Researcher: The target is the ferritin-like metal-binding protein YciE from Balneolaceae: MEKEKLQDYTTDLYALLKHTQKAVKTQKSSSKVDHTKAVDLLHDIDVALTEQLNEFDGMEDLLNDGTASTIKEKLATVSGSLAGLMDTQREDPVSKMLRDDYTALSMIASGYTMLHTAALGAGEDHLAEFTKSSLTTIAALITETSRVMPHVVASELDVEQIAEAAETNTQECWNPETMMAEA

The starting nanobody, numbered sequentially along its chain, is: QVQLVESGGGSVQAGGSLRLSCAASGQTSNIFNMGWFRQAPGKEREGVAALKTLSGKTYYADSVKGRFTVSLDNAKNTVYLQMNSLKPEDTALYYCAASGQLGIDYYDPNEYDYWGQGTQVTVSA

Predicted starting complex, target first:
């Protein structure tokens, strides 16, 4: 009963992680990705997703109770439902690659939130701890993506001198309480 | 909450070596960067070396490249700074620092959330 829901949420999230990892590996290999901050960001995303997928692979009872065909179906659903997102065949600029990464990571963050909630409700302490730790990493990656974006855009527009100001200004929108403390 | 405790400081003659340790405790799963800073008397605190905990990637100030090596023992939550070919200008109070953010300016002390007490390194001519 609760295990069936845990398996469903796990396989949904696993499919999304796999799709995102595959796309990020392709982005990393693109000759367009030469900005040092973008190279570092894509490496961080790849390392994190790889580690999280490896942890899930060790949770065979959540993936292996008849889930092999379910994972293939969910991978196909993710690819079809998100048509165009992280489409590695487009010749997108790096800024649009990062936009797509941000979107995919945000969906992953919601997936971890859903699975963590189900794990707490089921008393699955190990899974609850893993999903919280993983969500912490995903949240940090989303933040890093948003901080790198202005630098990539400034480089693409040949206005690198304003990149740090753009980063500071846009990051303030996420932390309005910090602005009040400094008034 | 994260606590950082440095050790391994001391006195050494120029050309010598020291290894600093920084043990992290508490909520260490939220730490994505660890760095070493130093402050000589009458000078500003400066970044020396840093390490991303996620990937293990390392960063070094130009003044220490090739002489200092930062490393991490994940099992012990401990970061090390191996200092070789020490010079009198390396004399300073060395601090360990940690950040809960990815993609920071690794040499800016304002990017780090947690700090140790410091350990003194003295290099005599």
């Amino acid at each position: 009963m609760e295990k069936e829901k845990l398996q469903d949420y796990t396989t949904d999230l696993y499919a999304l992680l796999k799709h995102t990892q595959k796309a990020v590996k392709t982005q990393k290999s693109s000759s367009k990705v030469d900005h040092t901050k973008a190279v570092d960001l894509l490496h961080d995303i790849d390392v994190a997703l790889t580690e999280q997928l490896n942890e899930f692979d060790g949770m065979e009872d959540l993936l292996n109770d008849g889930t092999a065909s379910t994972i293939k179906e969910k991978l196909a659903t993710v690819s079809g439902s998100l048509a165009g997102l992280m489409d590695t065949q487009r010749e997108d600029p790096v800024s649009k690659m990062l936009r797509d990464d941000y979107t995919a990571l945000s969906m992953i963050a919601s997936g971890y939130t859903m699975l963590h909630t189900a794990a707490l409700g089921a008393g699955e302490d190990h899974l609850a701890e893993f999903t919280k730790s993983s969500l912490t990493t995903i949240a940090a990656l989303i933040t890093e993506t948003s901080r790198v974006m202005p630098h990539v855009v400034a480089s693409e527009l040949d206005v690198e001198q304003i990149a740090e100001a753009a980063e500071t200004n846009t990051q303030e929108c996420w932390n309005p309480e910090t602005m009040m403390a400094e008034a | 909450q994260v606590q950082l405790v440095e050790s391994g400081g001391g006195s050494v003659q120029a050309g010598g070596s020291l290894r600093l340790s920084c043990a992290a405790s508490g909520q260490t799963s939220n730490i994505f960067n660890m760095g070493w800073f130093r402050q000589a008397p009458g000078k500003e605190r400066e970044g020396v070396a840093a390490l991303k905990t996620l990937s293990g990637k390392t960063y070094y100030a130009d003044s220490v490249k090739g002489r200092f090596t930062v490393s991490l023992d994940n099992a012990k939550n401990t970061v090390y700074l191996q200092m070789n070919s020490l010079k009198p200008e390396d004399t300073a109070l060395y601090y360990c620092a940690a950040s809960g953010q990815l993609g920071i300016d690794y040499y800016d002390p304002n990017e780090y959330d947690y700090w140790g007490q410091g350990t003194q390194v003295t290099v005599s001519a």

Modeller: All the structures and outcomes here are computed predictions that no measurement has verified.

Researcher: What does N30L do in the nanobody's CDR1?

Modeller: Predicted binding is essentially unchanged. Asparagine only grazes the target's T136, and leucine does the same, so the greasier side chain finds no new surface to cover. The starting design remains the parent sequence.

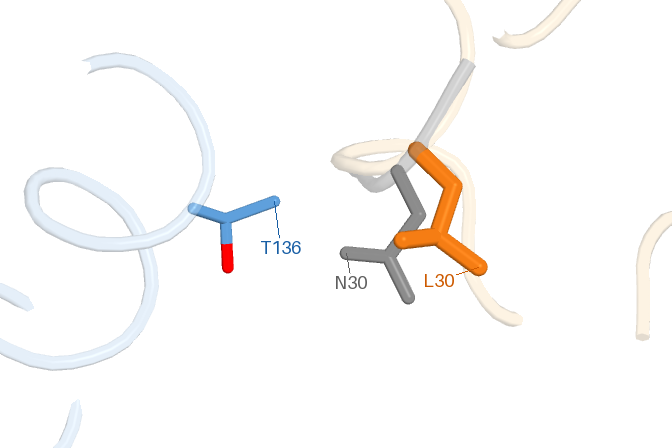
Close-up of N30L near target T136, with the old side chain gray, the new one orange and target residues blue. Throughout, dashed lines are the polar contacts of just the one model drawn; the description keeps to bonds found in a majority of the models.

Researcher: And G103H, in CDR3?

Modeller: That is expected to hurt, and is not kept. The backbone of G103 hydrogen-bonds to the target's R147, whereas the histidine variant has no reliable placement on the target. Glycine may provide a close approach or a backbone shape that a larger residue cannot match.

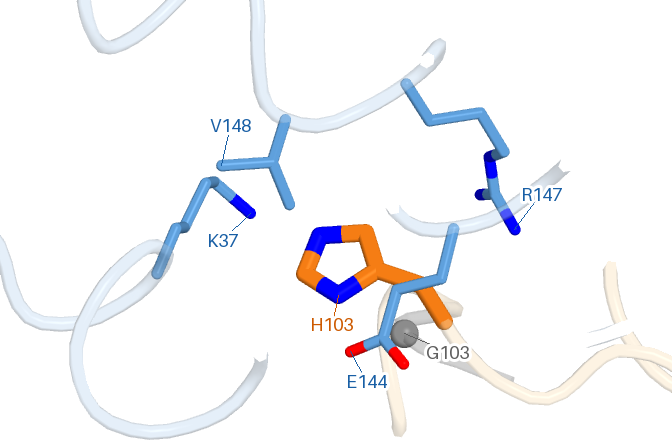
G103H overlaid on the parent's pose, with target K37, E144, R147 and V148.

Researcher: What about F32G/Y59L/G103E together?

Modeller: The combination is computed to be unfavorable, so the parent sequence stays. It removes the CDR1 phenylalanine that rests against target T136, T137 and A140, and replaces the glycine bonded to R147. Y59, in CDR2, had no stable contact to lose. The resulting pose is uncertain, and no single mutation can be blamed.

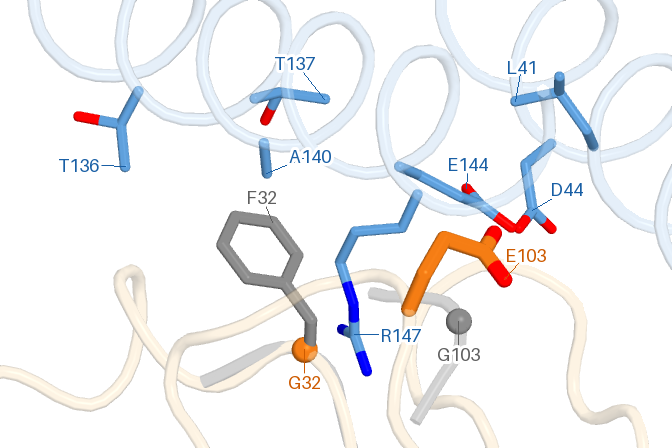
F32G and G103E overlaid on the parent's pose, with target residues including T136, T137, A140 and R147.

Researcher: How does Q101K fare in CDR3?

Modeller: Predicted affinity is higher, and this becomes the parent sequence. The contacts do not explain why: glutamine hydrogen-bonds to the target's R147, while lysine has no lasting partner. That hydrogen bond is evidently dispensable in the model.

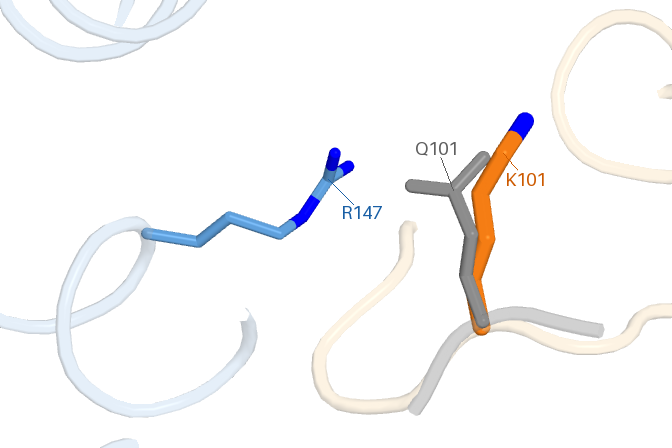
Close-up of Q101K with target R147.

Researcher: Next door, what happens with L102Y?

Modeller: It is predicted to be severely damaging, and is dropped. Leucine nestles against A140, L141 and E144 on a target helix, but with tyrosine no dependable complex emerges. The longer, rigid ring and its polar hydroxyl probably fit poorly where a branched aliphatic side chain sits.

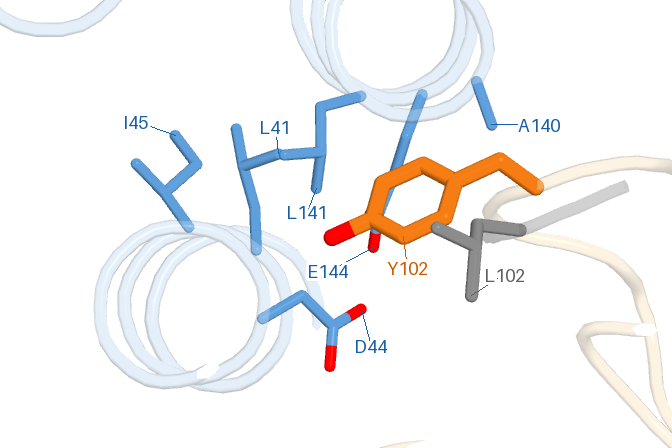
L102Y overlaid on the parent's pose, with target residues including A140, L141 and E144.

Researcher: Take S55P/L102N/G103L, spanning CDR2 and CDR3.

Modeller: Predicted binding is greatly reduced, and we keep the parent sequence. S55 only brushes target H43, but the other mutations make the packed leucine polar and add bulk at the glycine that bonds to R147. Proline also restricts the CDR2 backbone. Any of these could contribute, and the pose is too uncertain to tell.

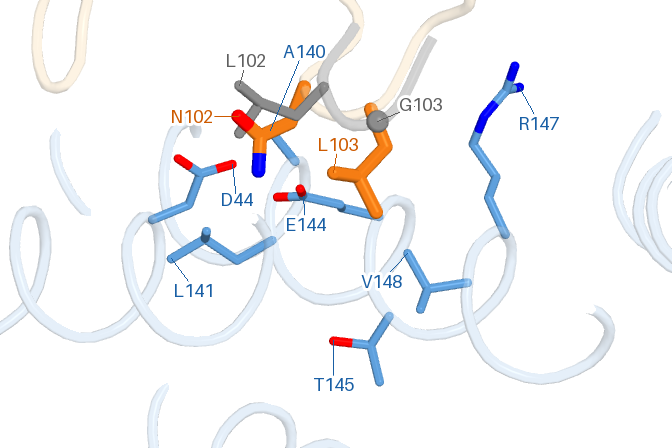
L102N and G103L overlaid on the parent's pose, with target residues including A140, L141, E144 and R147.

Researcher: What does G103W do alone?

Modeller: It is expected to hurt badly, and is set aside. The parent's backbone hydrogen bond to target R147 gives way to a variant with no trustworthy pose. Tryptophan is larger than histidine and fares worse, which fits the idea that this position has little room.

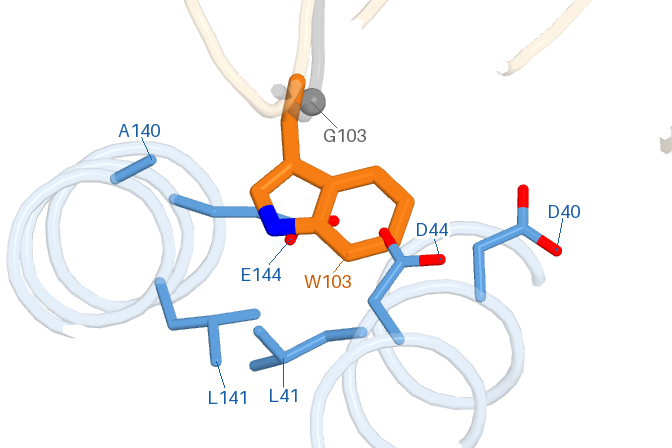
G103W overlaid on the parent's pose, with target residues including D40, L41, D44 and E144.

Researcher: Back in CDR1, what about N30S?

Modeller: It is predicted to be tolerated, with no real gain, so N30 stays. Serine skims target T136 just as asparagine and leucine do, suggesting that this position lies at the rim of the interface.

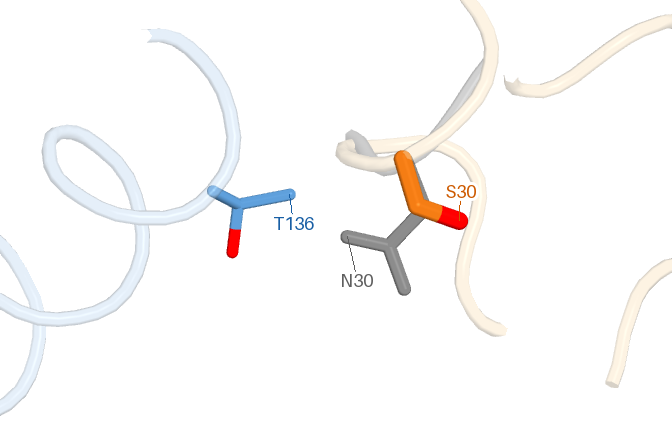
Close-up of N30S with target T136.

Researcher: And G100P, in CDR3?

Modeller: Predicted binding is about the same, and the parent sequence is retained. The glycine's faint contact with target A140 disappears, and proline makes no steady one of its own. This part of the loop seems to accept a stiffer backbone without benefiting from it.

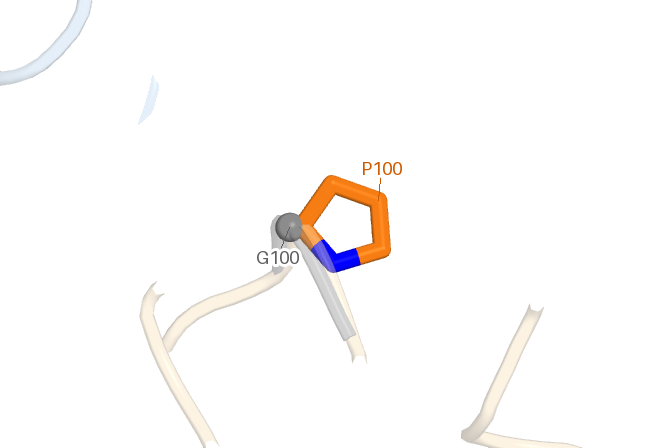
Close-up of G100P, with no target residue near enough to be drawn.

Researcher: How about K57Y/G103F/I104Y?

Modeller: Predicted affinity is lower, so these are not carried forward. In the parent, K57 of CDR2 forms a salt bridge with target D40, G103 bonds to R147, and I104 lightly touches that arginine. Tyrosine cannot supply the lysine's charge, and two adjacent rings may crowd CDR3. The variant's placement is unreliable, and the effects cannot be separated.

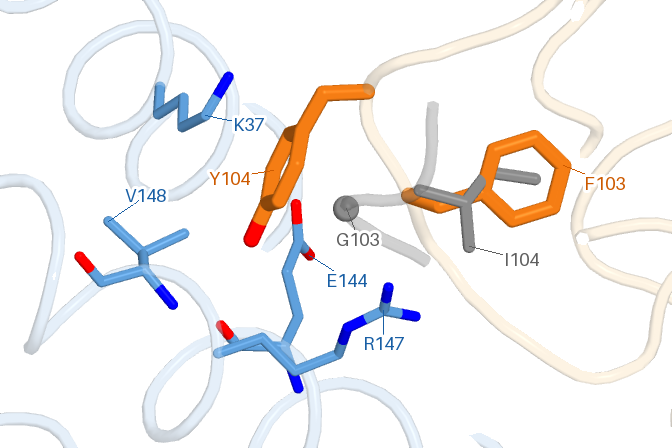
Close-up of G103F and I104Y with target K37, E144, R147 and V148.

Researcher: What does S55T do in CDR2?

Modeller: It is computed to be favorable, and joins K101 in the parent sequence. Serine scarcely reaches the target's H43, whereas threonine packs against H43, D44 and V47. Its extra methyl group probably fills a small gap against this helix while the hydroxyl is preserved.

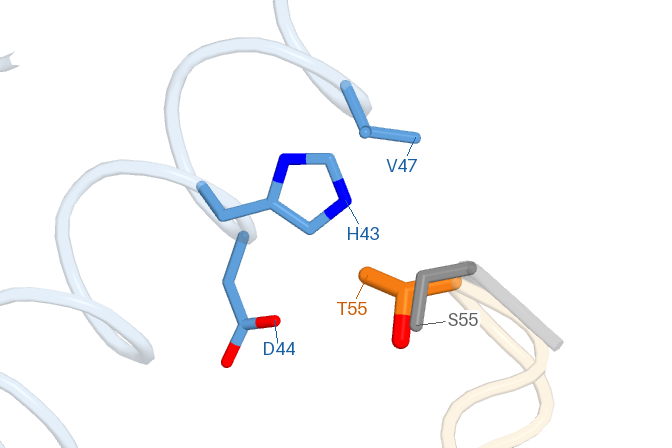
Close-up of S55T with target H43, D44 and V47.

Researcher: With T55 in place, what does N30S do?

Modeller: Again, predicted binding is effectively unchanged. Either side chain makes only glancing contact with target T136, so the parent sequence keeps its asparagine.

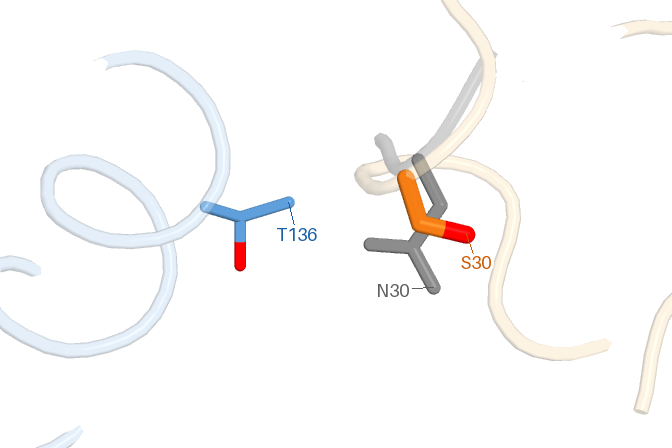
Close-up of N30S beside target T136.

Researcher: What about S29N/K101R/Y107L?

Modeller: This set is predicted to be advantageous, and all three mutations enter the parent sequence. In CDR1, N29 grazes target T136 as well as S133, which serine already brushed. In CDR3, position 107 has no stable target contact before or after. R101, unlike the lysine, packs against the target's R147, and the nanobody's I104 now does too. Meanwhile, R147 loses its hydrogen bond to the G103 backbone and its salt bridge to the nanobody's E111.

Bringing two positive charges together normally carries a cost, but the flat guanidinium groups of arginines can stack. Added packing may outweigh the lost polar bonds, though no mutation can be credited individually.

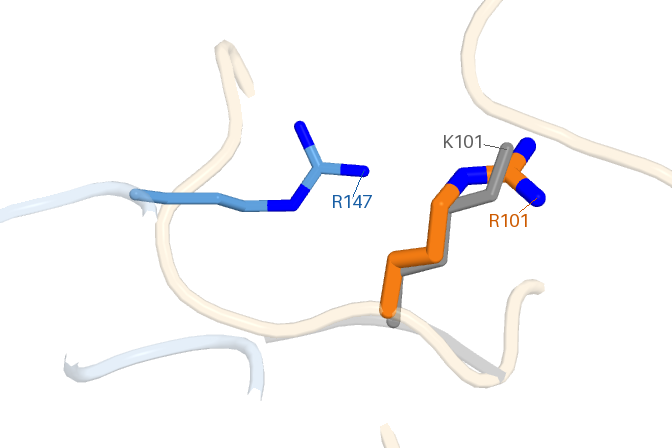
Close-up of K101R with target R147.

Researcher: And N33V, in CDR1?

Modeller: That is expected to help, and is adopted into the parent sequence. Neither asparagine nor valine holds a contact with the target, and the nanobody's L102 even stops packing against target A140. The contacts therefore offer no explanation, although an indirect effect on loop shape is possible.

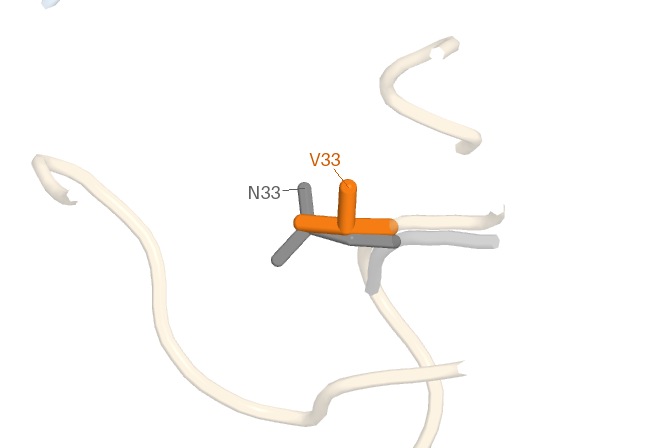
Close-up of N33V, with no target residue near enough to be drawn.

Researcher: What happens with K57L/Y59R/G103E?

Modeller: Predicted binding is sharply reduced, leaving the parent sequence as it is. K57 both lies against target D40 and pairs with its charge, while Y59 just brushes it. Leucine cannot form that salt bridge, and with no credible pose there is no evidence that R59 takes over. G103 sits lightly against target E144, R147 and E167, so a glutamate there could meet both crowding and repulsion from the two acids. Each cause is only a possibility.

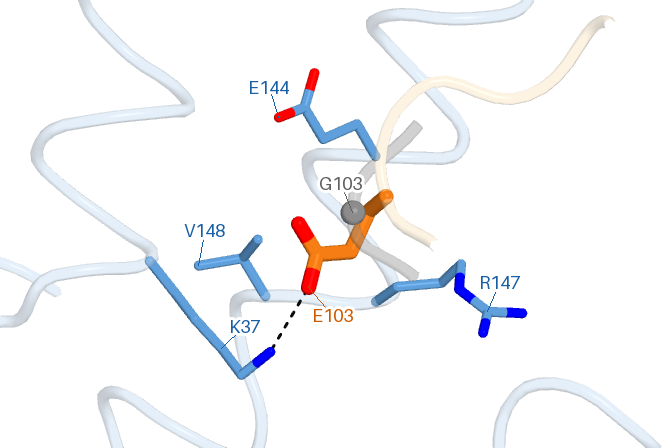
Close-up of G103E with target K37, E144, R147 and V148.

Researcher: And L54R/G100D/R101E?

Modeller: Those are computed to be strongly unfavorable, and are not kept. In CDR2, L54 covers target D44, V47 and A48, a partly nonpolar patch that may suit leucine better than arginine. G100 only skims target A140, while R101 packs against R147. Acids near that target arginine might look attractive on charge alone, but this combination yields no convincing pose, and each mutation's share is unknown.

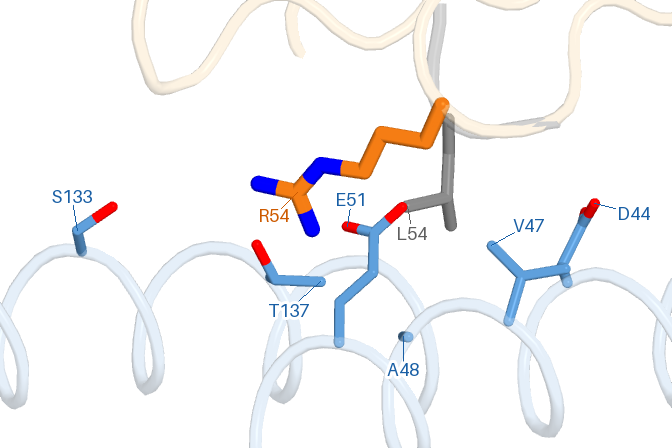
L54R overlaid on the parent's pose, with target residues including D44, V47, A48 and E51.

Researcher: Which design comes out best overall?

Modeller: The one carrying S29N/N33V/S55T/Q101R/Y107L. Its predicted affinity is much higher than the starting design's, though confidence in the modelled interface is only moderate. Its sequence is: QVQLVESGGGSVQAGGSLRLSCAASGQTNNIFVMGWFRQAPGKEREGVAALKTLTGKTYYADSVKGRFTVSLDNAKNTVYLQMNSLKPEDTALYYCAASGRLGIDYLDPNEYDYWGQGTQVTVSA

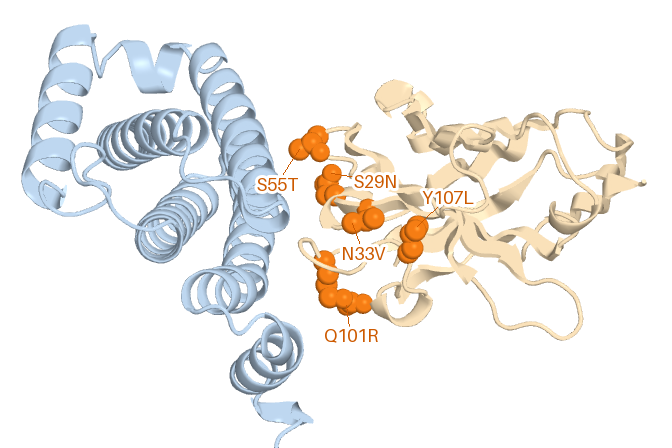
The whole final complex, with the target pale blue, the nanobody pale orange and side chains that differ from the start shown as orange spheres.

Researcher: So what does this target want from a binder?

Modeller: The predictions favor close-fitting side chains on its helices, together with positive charges facing D40 and D44. In CDR2, K57 and K52 supply those respective salt bridges, leucine at 54 covers target D44, V47 and A48, and threonine at 55 fits against H43, D44 and V47 better than serine. In CDR1, aromatic F32 lies on target T136, T137 and A140, and valine is preferred to asparagine at 33 for unclear reasons. K52 is never varied, and F32, L54 and K57 change only in combinations, so their importance rests mainly on their contacts.

In CDR3, the predictions favor leucine at 102, which packs against target E144 and bonds to R147 through its backbone, and glycine at 103. R101 and I104 add packing around R147, where some polar bonds appear expendable. The substitutions tried at 30, and proline at 100, make little difference. The clearest things to avoid are tyrosine at 102 and bulk at 103, since every variant replacing that glycine has reduced predicted binding.